Interviewer: One aspartate stands out in this site, the only acidic residue on a largely hydrophobic, helical surface. The target is ZBED5 from Protostomia, possibly just one domain of it, and the binder is a 70-residue minibinder.

The target sequence is: MSKAKKRIYNDSYLEYGFSYITKDNLQLPQCVICFKTLSNDSLKPFQLKQHLQKTHPTLADKGREFFESKERQAKRCRLDASGHMHAQNHAIVEASYVASFRIAQSKKPHTIGETLIKPCMLDCASIVLGKPAEQKLRDISLSNNTVKRPY

The starting binder is: SITLDDVIKRFERSLAEKAPYSTKRQVRILERMIRRMNRAKSFNRKFRLIMAYLPRIGEYMAQAAANEHQ

Folding the sequences together gives this model.
């Protein structure tokens, strides 16, 4: 059988805006911005930098710390293991984060996060991404009467 | 099975419930957002509008909920 090279992810690849997923015992690079998954053969600095520069030119000069923050955000809201994240998936995650942040800025108790925002977010996830993605989102709290938001 | 129109209906119900605790301008803005979402012809356009408006709707509804508790 083929002796094809098996490339291994390096944490420094976050510098180029990439994390990874595992499929069929191979690590595949996944962009933390658009969630596009590349081949295992693309798991090398030149290819990852090329994607960043061509697909996200306004972010090409950001440092590792910026992409680490995006990775942490994506991990909290990761919607499936396939790595087929589209602009729609990113929009759901971003809208959920911004809505949660704005609701947390309220200084009085209310349930808008639980009664409106969370149901809407879960419905959109179910419609666009399917039931498994909806289940992963159920643990997110959007109410300001339960936990104060960090800075 | 739920649809994007069901999500928009949640916004409509929330507005009806919180309108007494909102300003007339806020109600008008929210009604305009809902009308735009309802008029969108394609799934992708409707979805993009829902995502764009969700944070602002949440903020306005949280402000109305805070006013309700005064």
């Amino acid at each position: 059988m083929s002796k094809a090279k098996k490339r291994i992810y390096n944490d420094s690849y976050l510098e180029y805006g990439f994390s990874y997923i595992t499929k069929d015992n191979l690590q595949l690079p996944q962009c933390v911005i658009c969630f596009k998954t590349l081949s295992n053969d693309s798991l090398k600095p030149f290819q990852l930098k090329q994607h960043l520069q061509k697909t996200h030119p306004t972010l090409a000069d950001k440092g590792r710390e910026f992409f680490e923050s995006k990775e942490r955000q994506a991990k909290r809201c990761r919607l499936d293991a396939s790595g087929h994240m589209h602009a729609q998936n990113h929009a759901i995650v971003e809208a959920s984060y911004v809505a949660s942040f704005r609701i947390a800025q309220s200084k009085k108790p209310h349930t808008i996060g639980e009664t409106l925002i969370k149901p809407c977010m879960l419905d959109c996830a179910s419609i666009v991404l399917g039931k498994p993605a909806e289940q992963k989102l159920r643990d997110i709290s959007l109410s300001n009467n339960t936990v104060k938001r960090p800075y | 099975s739920i649809t994007l129109d069901d999500v928009i209906k949640r916004f409509e119900r929330s507005l009806a419930e919180k309108a007494p605790y909102s300003t007339k301008r806020q109600v008008r803005i929210l009604e305009r957002m809902i009308r735009r979402m309802n008029r969108a012809k394609s799934f992708n356009r409707k979805f993009r509008l829902i995502m764009a408006y969700l944070p602002r709707i949440g903020e306005y509804m949280a402000q109305a909920a805070a006013n309700e508790h005064q």

How does the binder sit at the outset?

Designer: Its first helix lies across target Leu116, Cys120 and Cys124 and forms a salt bridge with that aspartate, Asp123. Its third helix runs from target Val128 and Ile92 toward Ile112. All structures and binding effects here are model predictions and should not be taken as experimental findings. Each trial changes the best binder so far, the baseline, and is compared with it.

Interviewer: The first trial is Arg10Met/Phe11Leu. What happens?

Designer: Predicted affinity falls sharply, and no reliable pose emerges. In the baseline, binder Arg10 pairs with target Asp123, while binder Phe11 rests on target Leu116 and Cys120. Methionine cannot form a salt bridge and leucine offers less surface, so either could be responsible.

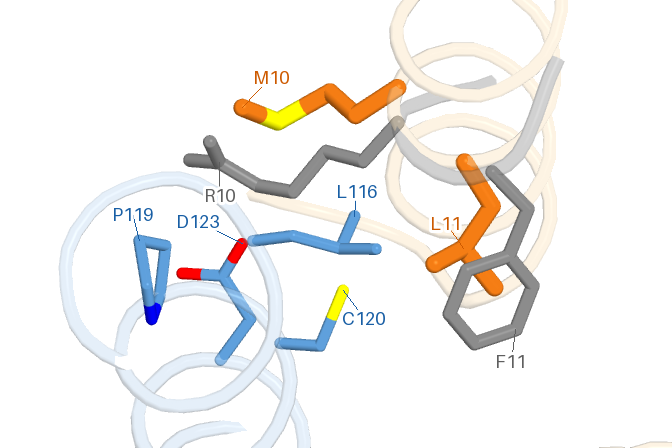
Arg10Met/Phe11Leu overlaid near target Leu116, Cys120 and Asp123, with old side chains gray, new ones orange and target residues blue. These views use one predicted model apiece and draw its polar contacts as dashes; the description keeps to bonds found in a majority of the models.

Interviewer: What about Ile2Arg/Arg56Gly?

Designer: It is a much poorer predicted binder, with no dependable placement. Binder Ile2, in a loop, covers target Asp123 and Ile127, and arginine may be too polar for that job. Binder Arg56 only grazes target Arg102, but glycine there could loosen the third helix.

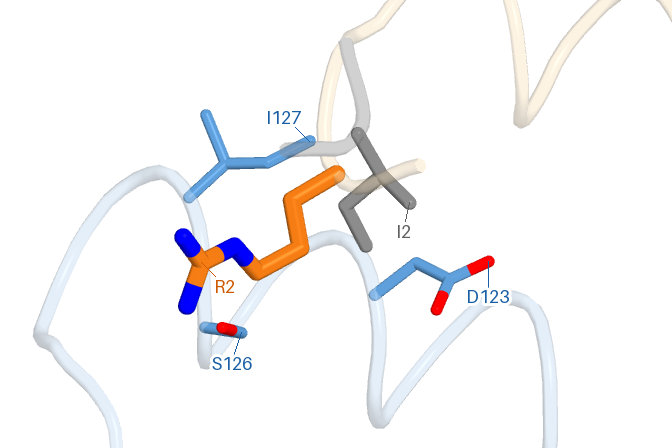
Ile2Arg overlaid near target Asp123, Ser126 and Ile127.

Interviewer: And Gly58Val/Ala66Trp?

Designer: The pair underperforms badly in silico, leaving the pose uncertain. Both positions are on the binder's third helix, Gly58 lightly touching target Ile103, Ile112 and Ile117, and Ala66 brushing target Lys108. Branched valine or bulky tryptophan may need more room than these spots allow.

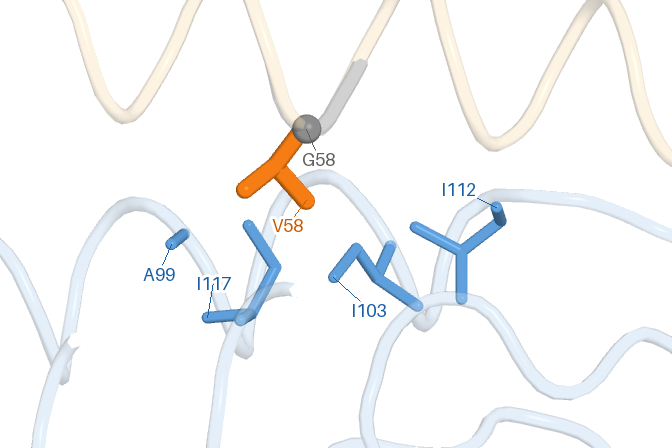
Gly58Val overlaid among target Ala99, Ile103, Ile112 and Ile117.

Interviewer: How does Leu54Glu/Glu59Met fare?

Designer: It is far inferior by the score and has no trustworthy pose. Binder Leu54 sits against target Ile117, where a carboxylate would probably be costly to bury. Methionine also removes the charge that lets binder Glu59 pair with target Arg102.

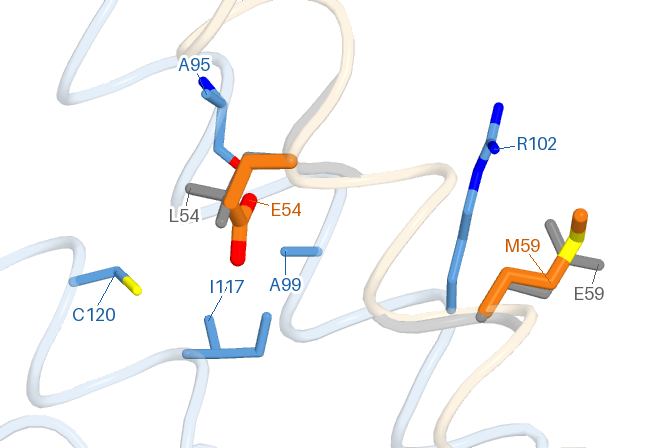
Leu54Glu/Glu59Met overlaid near target Arg102, Ile117 and Cys120.

Interviewer: What comes of Ser14Ala/Gly58Ala?

Designer: Predicted affinity rises, and this becomes the baseline. Binder Ala14 keeps the serine's contact with target Leu116. Binder Ala58 nestles against target Ala99, Ile103 and Ile117, where glycine made only glancing contact. Its methyl group plausibly fills a small gap, and both alanines favor a helix, so the credit cannot be assigned to one.

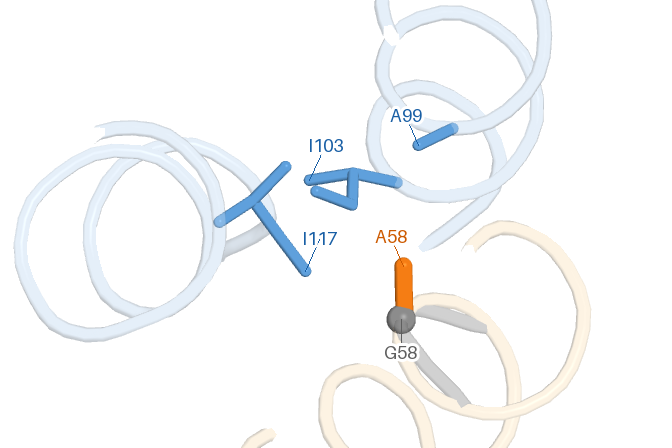
Gly58Ala overlaid beside target Ala99, Ile103 and Ile117.

Interviewer: And Ala65Leu by itself?

Designer: Predicted affinity is lower, and the binder cannot be placed with confidence. Ala65, late in the binder's third helix, lies directly on target Ile112. Leucine is hydrophobic too, so size is the likely trouble: it may hold the helix away from the surface.

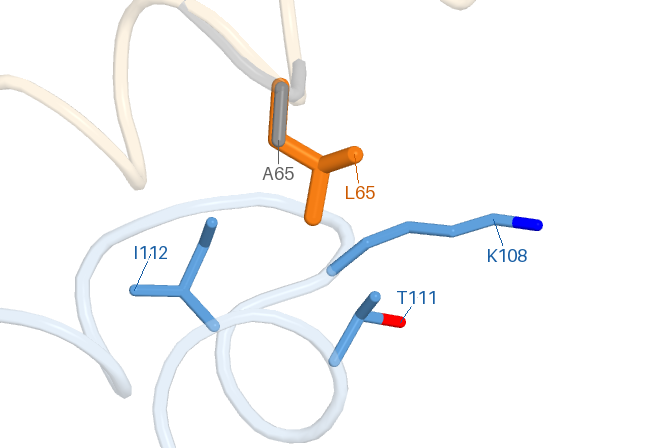
Ala65Leu overlaid near target Lys108, Thr111 and Ile112.

Interviewer: What does Ala58Pro/Glu59Val do?

Designer: It makes a far poorer predicted binder, without a convincing pose. Proline lacks a backbone amide hydrogen and could kink the helix just where binder Ala58 meets target Ala99, Ile103 and Ile117. Valine, meanwhile, cannot keep binder Glu59's salt bridge to target Arg102.

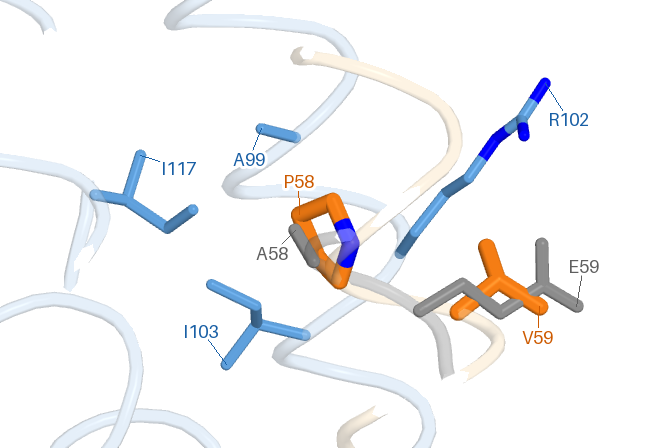
Ala58Pro/Glu59Val overlaid near target Ala99, Arg102, Ile103 and Ile117.

Interviewer: How about Arg10Tyr/Ala66Gly?

Designer: Predicted affinity falls steeply, and the pose is unresolved. Binder Arg10 lies on target Cys120 and bridges to Asp123, and tyrosine has no positive charge to offer. Binder Ala66 merely skims target Ser106, though glycine might fray that end of the helix.

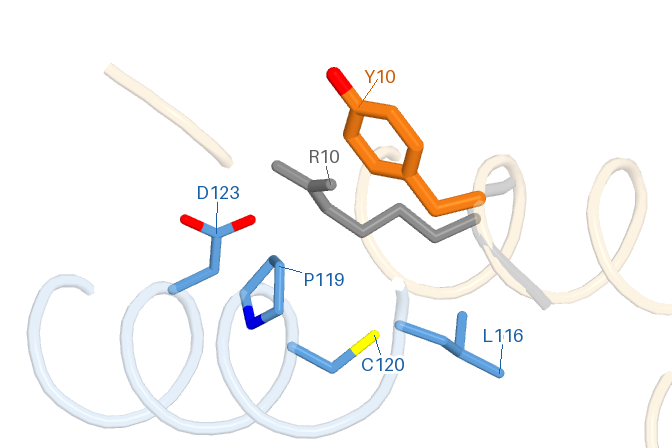
Arg10Tyr overlaid near target Leu116, Pro119, Cys120 and Asp123.

Interviewer: What is the result of Ser22Met/Phe43His?

Designer: It outperforms the baseline in silico by a wide margin and replaces it. Binder position 22, in a loop, has no consistent target contact before or after. On the third helix, binder Phe43 presses on target Ile127 and Val128, whereas histidine only brushes them.

The pose also shifts. Binder Leu4 gains target Val128, binder Phe47 trades target Gln88 and Ile92 for Asn89 and Val93, and binder Met51 leaves target Ala91. A smaller, more polar ring may let the helices settle differently, but neither change is tested alone.

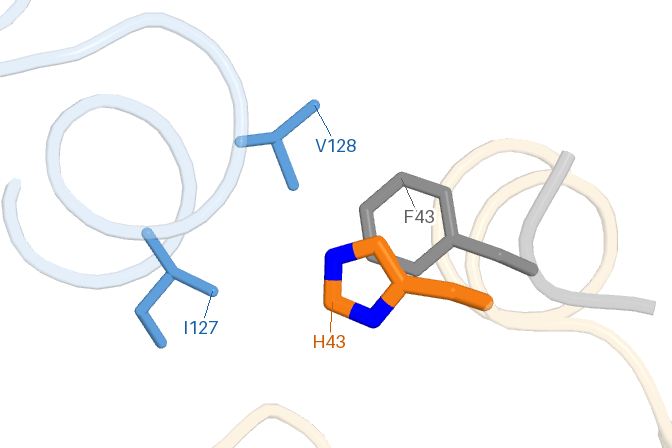
Phe43His beside target Ile127 and Val128.

Interviewer: And Leu4Ala/Arg10Lys?

Designer: By the score it is greatly inferior, and no clear pose forms. Alanine would give up much of binder Leu4's cover over target Ile127 and Val128. Lysine keeps the charge facing target Asp123 but lacks arginine's flat, multiple hydrogen-bond donor. Either difference could matter.

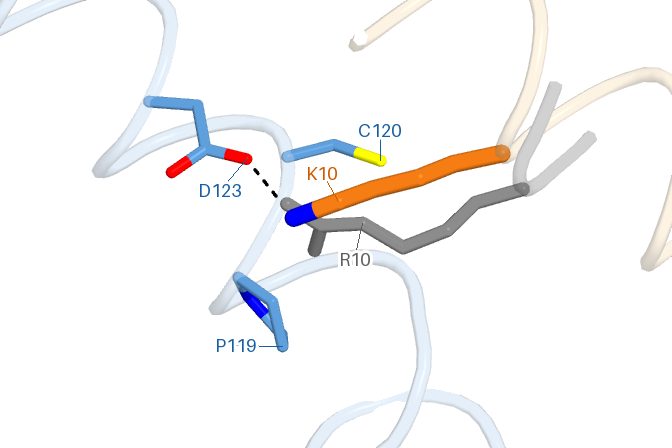
Arg10Lys near target Pro119, Cys120 and Asp123.

Interviewer: What happens with Ile57Leu?

Designer: Predicted affinity is much lower. This third-helix residue has only a faint contact, with target Leu116 as isoleucine and Ile117 as leucine. Yet the pose moves: binder Phe47 returns from target Asn89 and Val93 to Gln88 and Ile92, binder Met51 loses target Val93, and binder Asn44 gains a hydrogen bond to target Gln88. Side-chain shape here may influence how the whole helix seats.

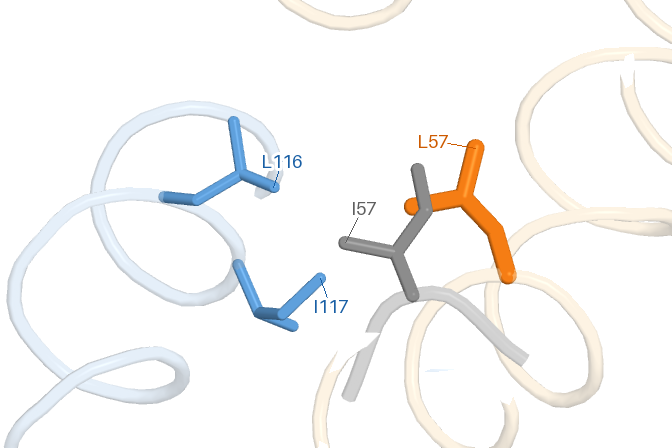
Ile57Leu near target Leu116 and Ile117.

Interviewer: How does Ile2His/Pro55Trp compare?

Designer: It underperforms heavily in silico, with no reliable placement. Histidine puts a polar ring where binder Ile2 covers target Asp123 and Ile127. Binder Pro55 sits lightly against target Ser96, Ser100 and Ile103, and tryptophan could crowd that surface or alter the helix's shape.

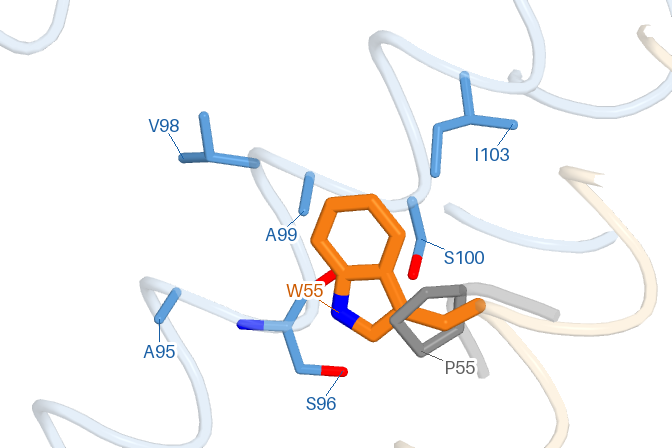
Pro55Trp overlaid near target Ser96, Ser100 and Ile103.

Interviewer: What about Phe11Ile?

Designer: This is a better predicted binder and becomes the baseline. Isoleucine only grazes target Leu116 and Cys120, which the ring lay firmly against. Elsewhere, binder Asn44 and Arg48 gain hydrogen bonds to target Asn89, and binder Phe47 reaches target Cys124, while binder Leu54 loses target Ser100 and Ile117. Less bulk on the first helix may let the third seat better. So the ring is dispensable, which points suspicion in the first trial toward the loss of binder Arg10.

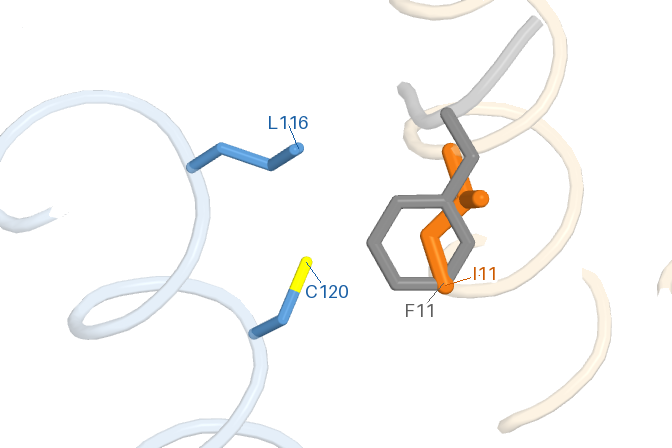
Phe11Ile beside target Leu116 and Cys120.

Interviewer: And Thr3Ile/His69Leu?

Designer: Predicted affinity falls a long way, and the pose becomes uncertain. Binder Thr3 hardly reaches target Ile127, but a threonine just before a helix can cap it, which isoleucine cannot. At the other end, binder His69 rests on target Pro109, a contact that leucine may not reproduce.

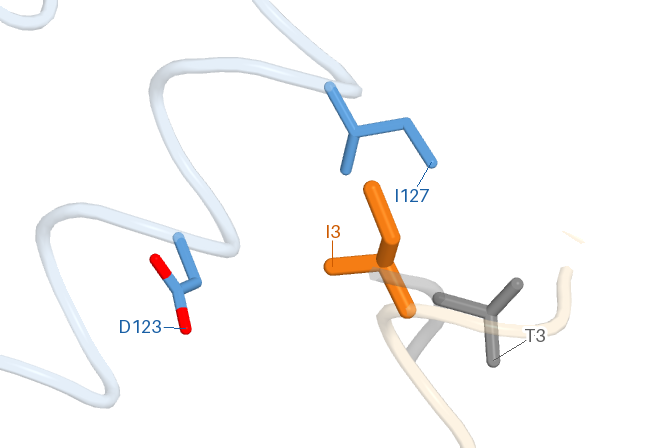
Thr3Ile near target Asp123 and Ile127.

Interviewer: What does Val7Tyr/Met51Val give?

Designer: A far poorer predicted binder, lacking a credible pose. Binder Val7 fits against target Cys120 and Cys124, where tyrosine may be too large. Binder Met51 spreads across target Ile92, Val93, Ser96, Met121 and Cys124, with a backbone hydrogen bond to Ser96. Short, branched valine probably cannot span that patch.

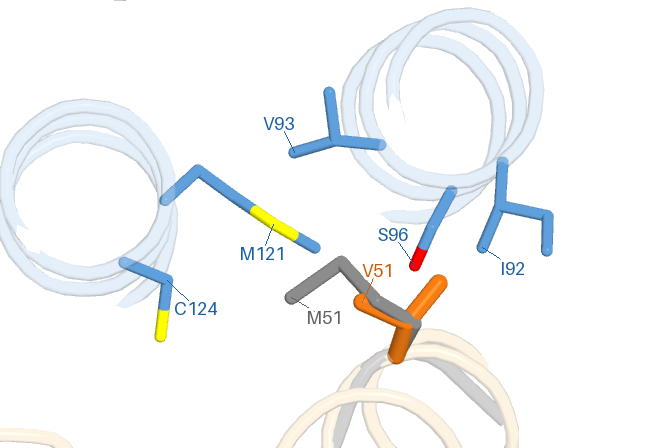
Met51Val overlaid among target Ile92, Val93, Ser96, Met121 and Cys124.

Interviewer: How about Ala14Ser/Gln63Lys?

Designer: It is inferior by the score, and by a lot. Binder residue 14 contacts target Leu116 either way, though serine is less favorable in a helix. Binder Gln63 lies against target Lys107 and hydrogen-bonds to it, whereas lysine loses both interactions and just brushes target Ser106. Repulsion between the two lysines is a plausible contributor.

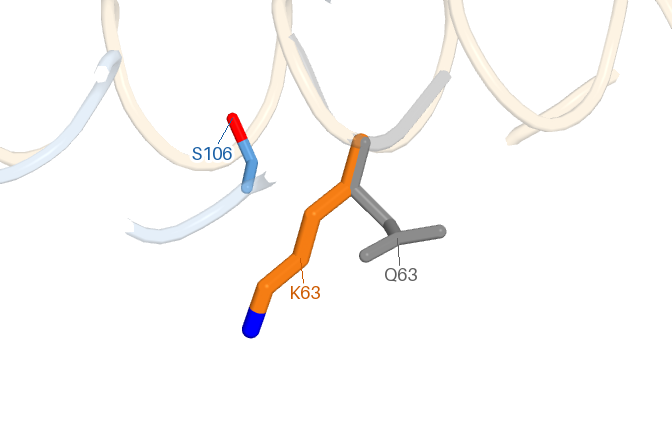
Gln63Lys overlaid near target Ser106.

Interviewer: And Arg48Lys/Pro55Phe?

Designer: Predicted affinity is far lower. Binder Arg48 hydrogen-bonds to target Gln88 and Asn89 and leans on Ile92. Neither its replacement nor the new phenylalanine keeps a lasting contact. Binder Met51 also loses target Ser96, and binder Ala58 loses target Ile117. Binder Leu54 gains target Leu116, Ile117 and Cys120, apparently without compensating. Lysine may be unable to match arginine's reach and hydrogen bonding, though the ring could also disturb the helix.

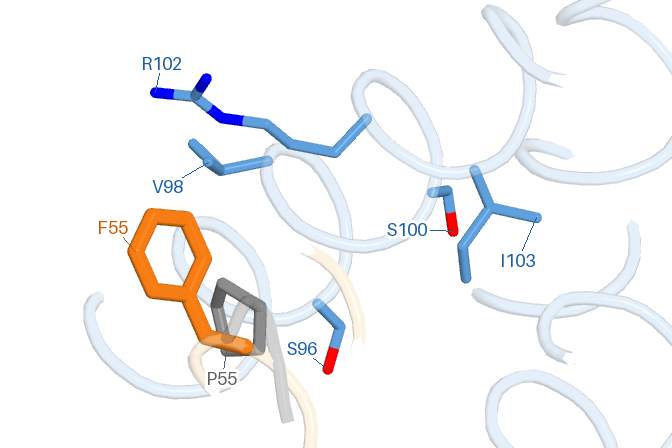
Pro55Phe near target Ser96, Ser100, Arg102 and Ile103.

Interviewer: What happens with Leu4Tyr/Arg10Tyr?

Designer: The variant strongly underperforms in silico and adopts a different pose. Binder residue 4 leaves target Cys124, Ile127 and Val128 for Cys77, Leu79 and Met85, hydrogen-bonding to Asn89 and the backbone of Cys77. Binder residue 10 loses target Leu116 and its salt bridge to Asp123, finding no stable partner. The new contacts seem a poor exchange for the first helix's original grip.

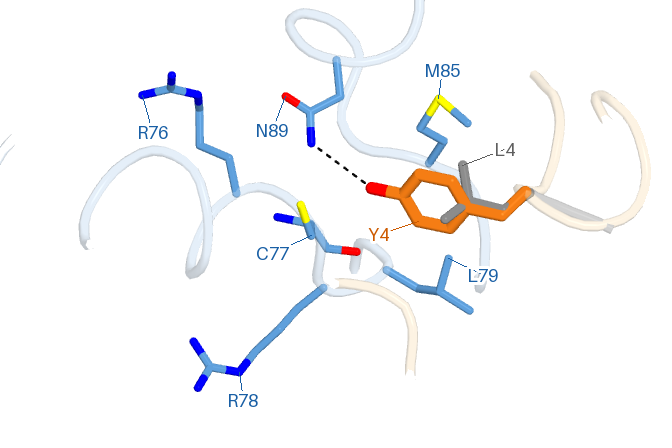
Leu4Tyr overlaid near target Cys77, Leu79, Met85 and Asn89.

Interviewer: And Leu4Val/Asn44Leu?

Designer: Predicted affinity falls markedly, with no settled pose. Valine may be too short to match binder Leu4's reach across target Cys124, Ile127 and Val128. Leucine's side chain cannot make binder Asn44's hydrogen bond to target Asn89.

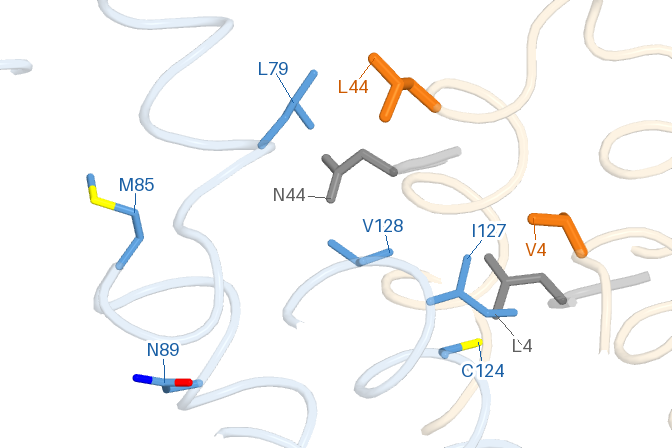
Leu4Val/Asn44Leu near target Asn89, Cys124, Ile127 and Val128.

Interviewer: Which design is best overall?

Designer: The one carrying Phe11Ile/Ser14Ala/Ser22Met/Phe43His/Gly58Ala. Its predicted affinity is far higher than the starting binder's, and its interface is modelled with confidence.

Its sequence is: SITLDDVIKRIERALAEKAPYMTKRQVRILERMIRRMNRAKSHNRKFRLIMAYLPRIAEYMAQAAANEHQ

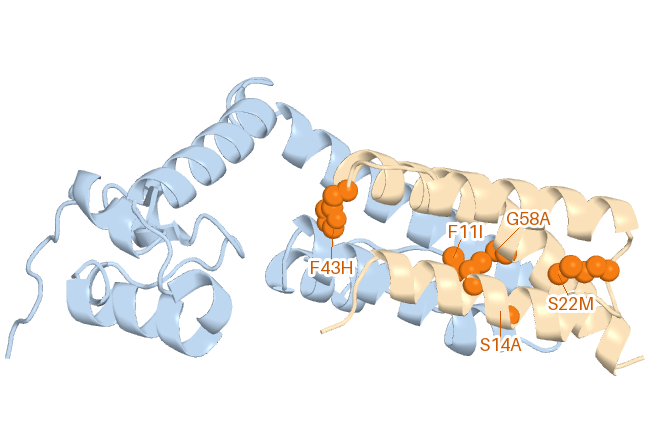
The whole final complex, with the target pale blue, the binder pale orange and side chains that differ from the start as orange spheres.

Interviewer: So what does this target want from a binder?

Designer: The predictions favor a hydrophobic center held between polar contacts. Binder Ile2, Leu4 and Val7 supply aliphatic cover from target Cys120 to Val128. Binder Phe47 and Met51 need the size and reach, it seems, to span target Val93 and Cys124, with binder Ile50 and Leu54 alongside. Small residues suit the close approaches: binder Ala58 by target Ile103 and Ile117, and binder Ala65 on target Ile112.

Around that center, they favor binder Arg10 opposite target Asp123, binder Asn44 and Arg48 hydrogen-bonding to target Asn89, and neutral binder Gln63 beside target Lys107. Most of these preferences come from paired changes or the modelled contacts, so they remain inferences.

The things to avoid are charge against hydrophobic patches, bulk at binder positions 55, 58 and 65, and shortening Leu4 or Met51. Single changes also show that isoleucine is preferred to phenylalanine at binder position 11 and to leucine at 57. In these predictions, the seating of the two helices appears to matter more than the size of any one contact.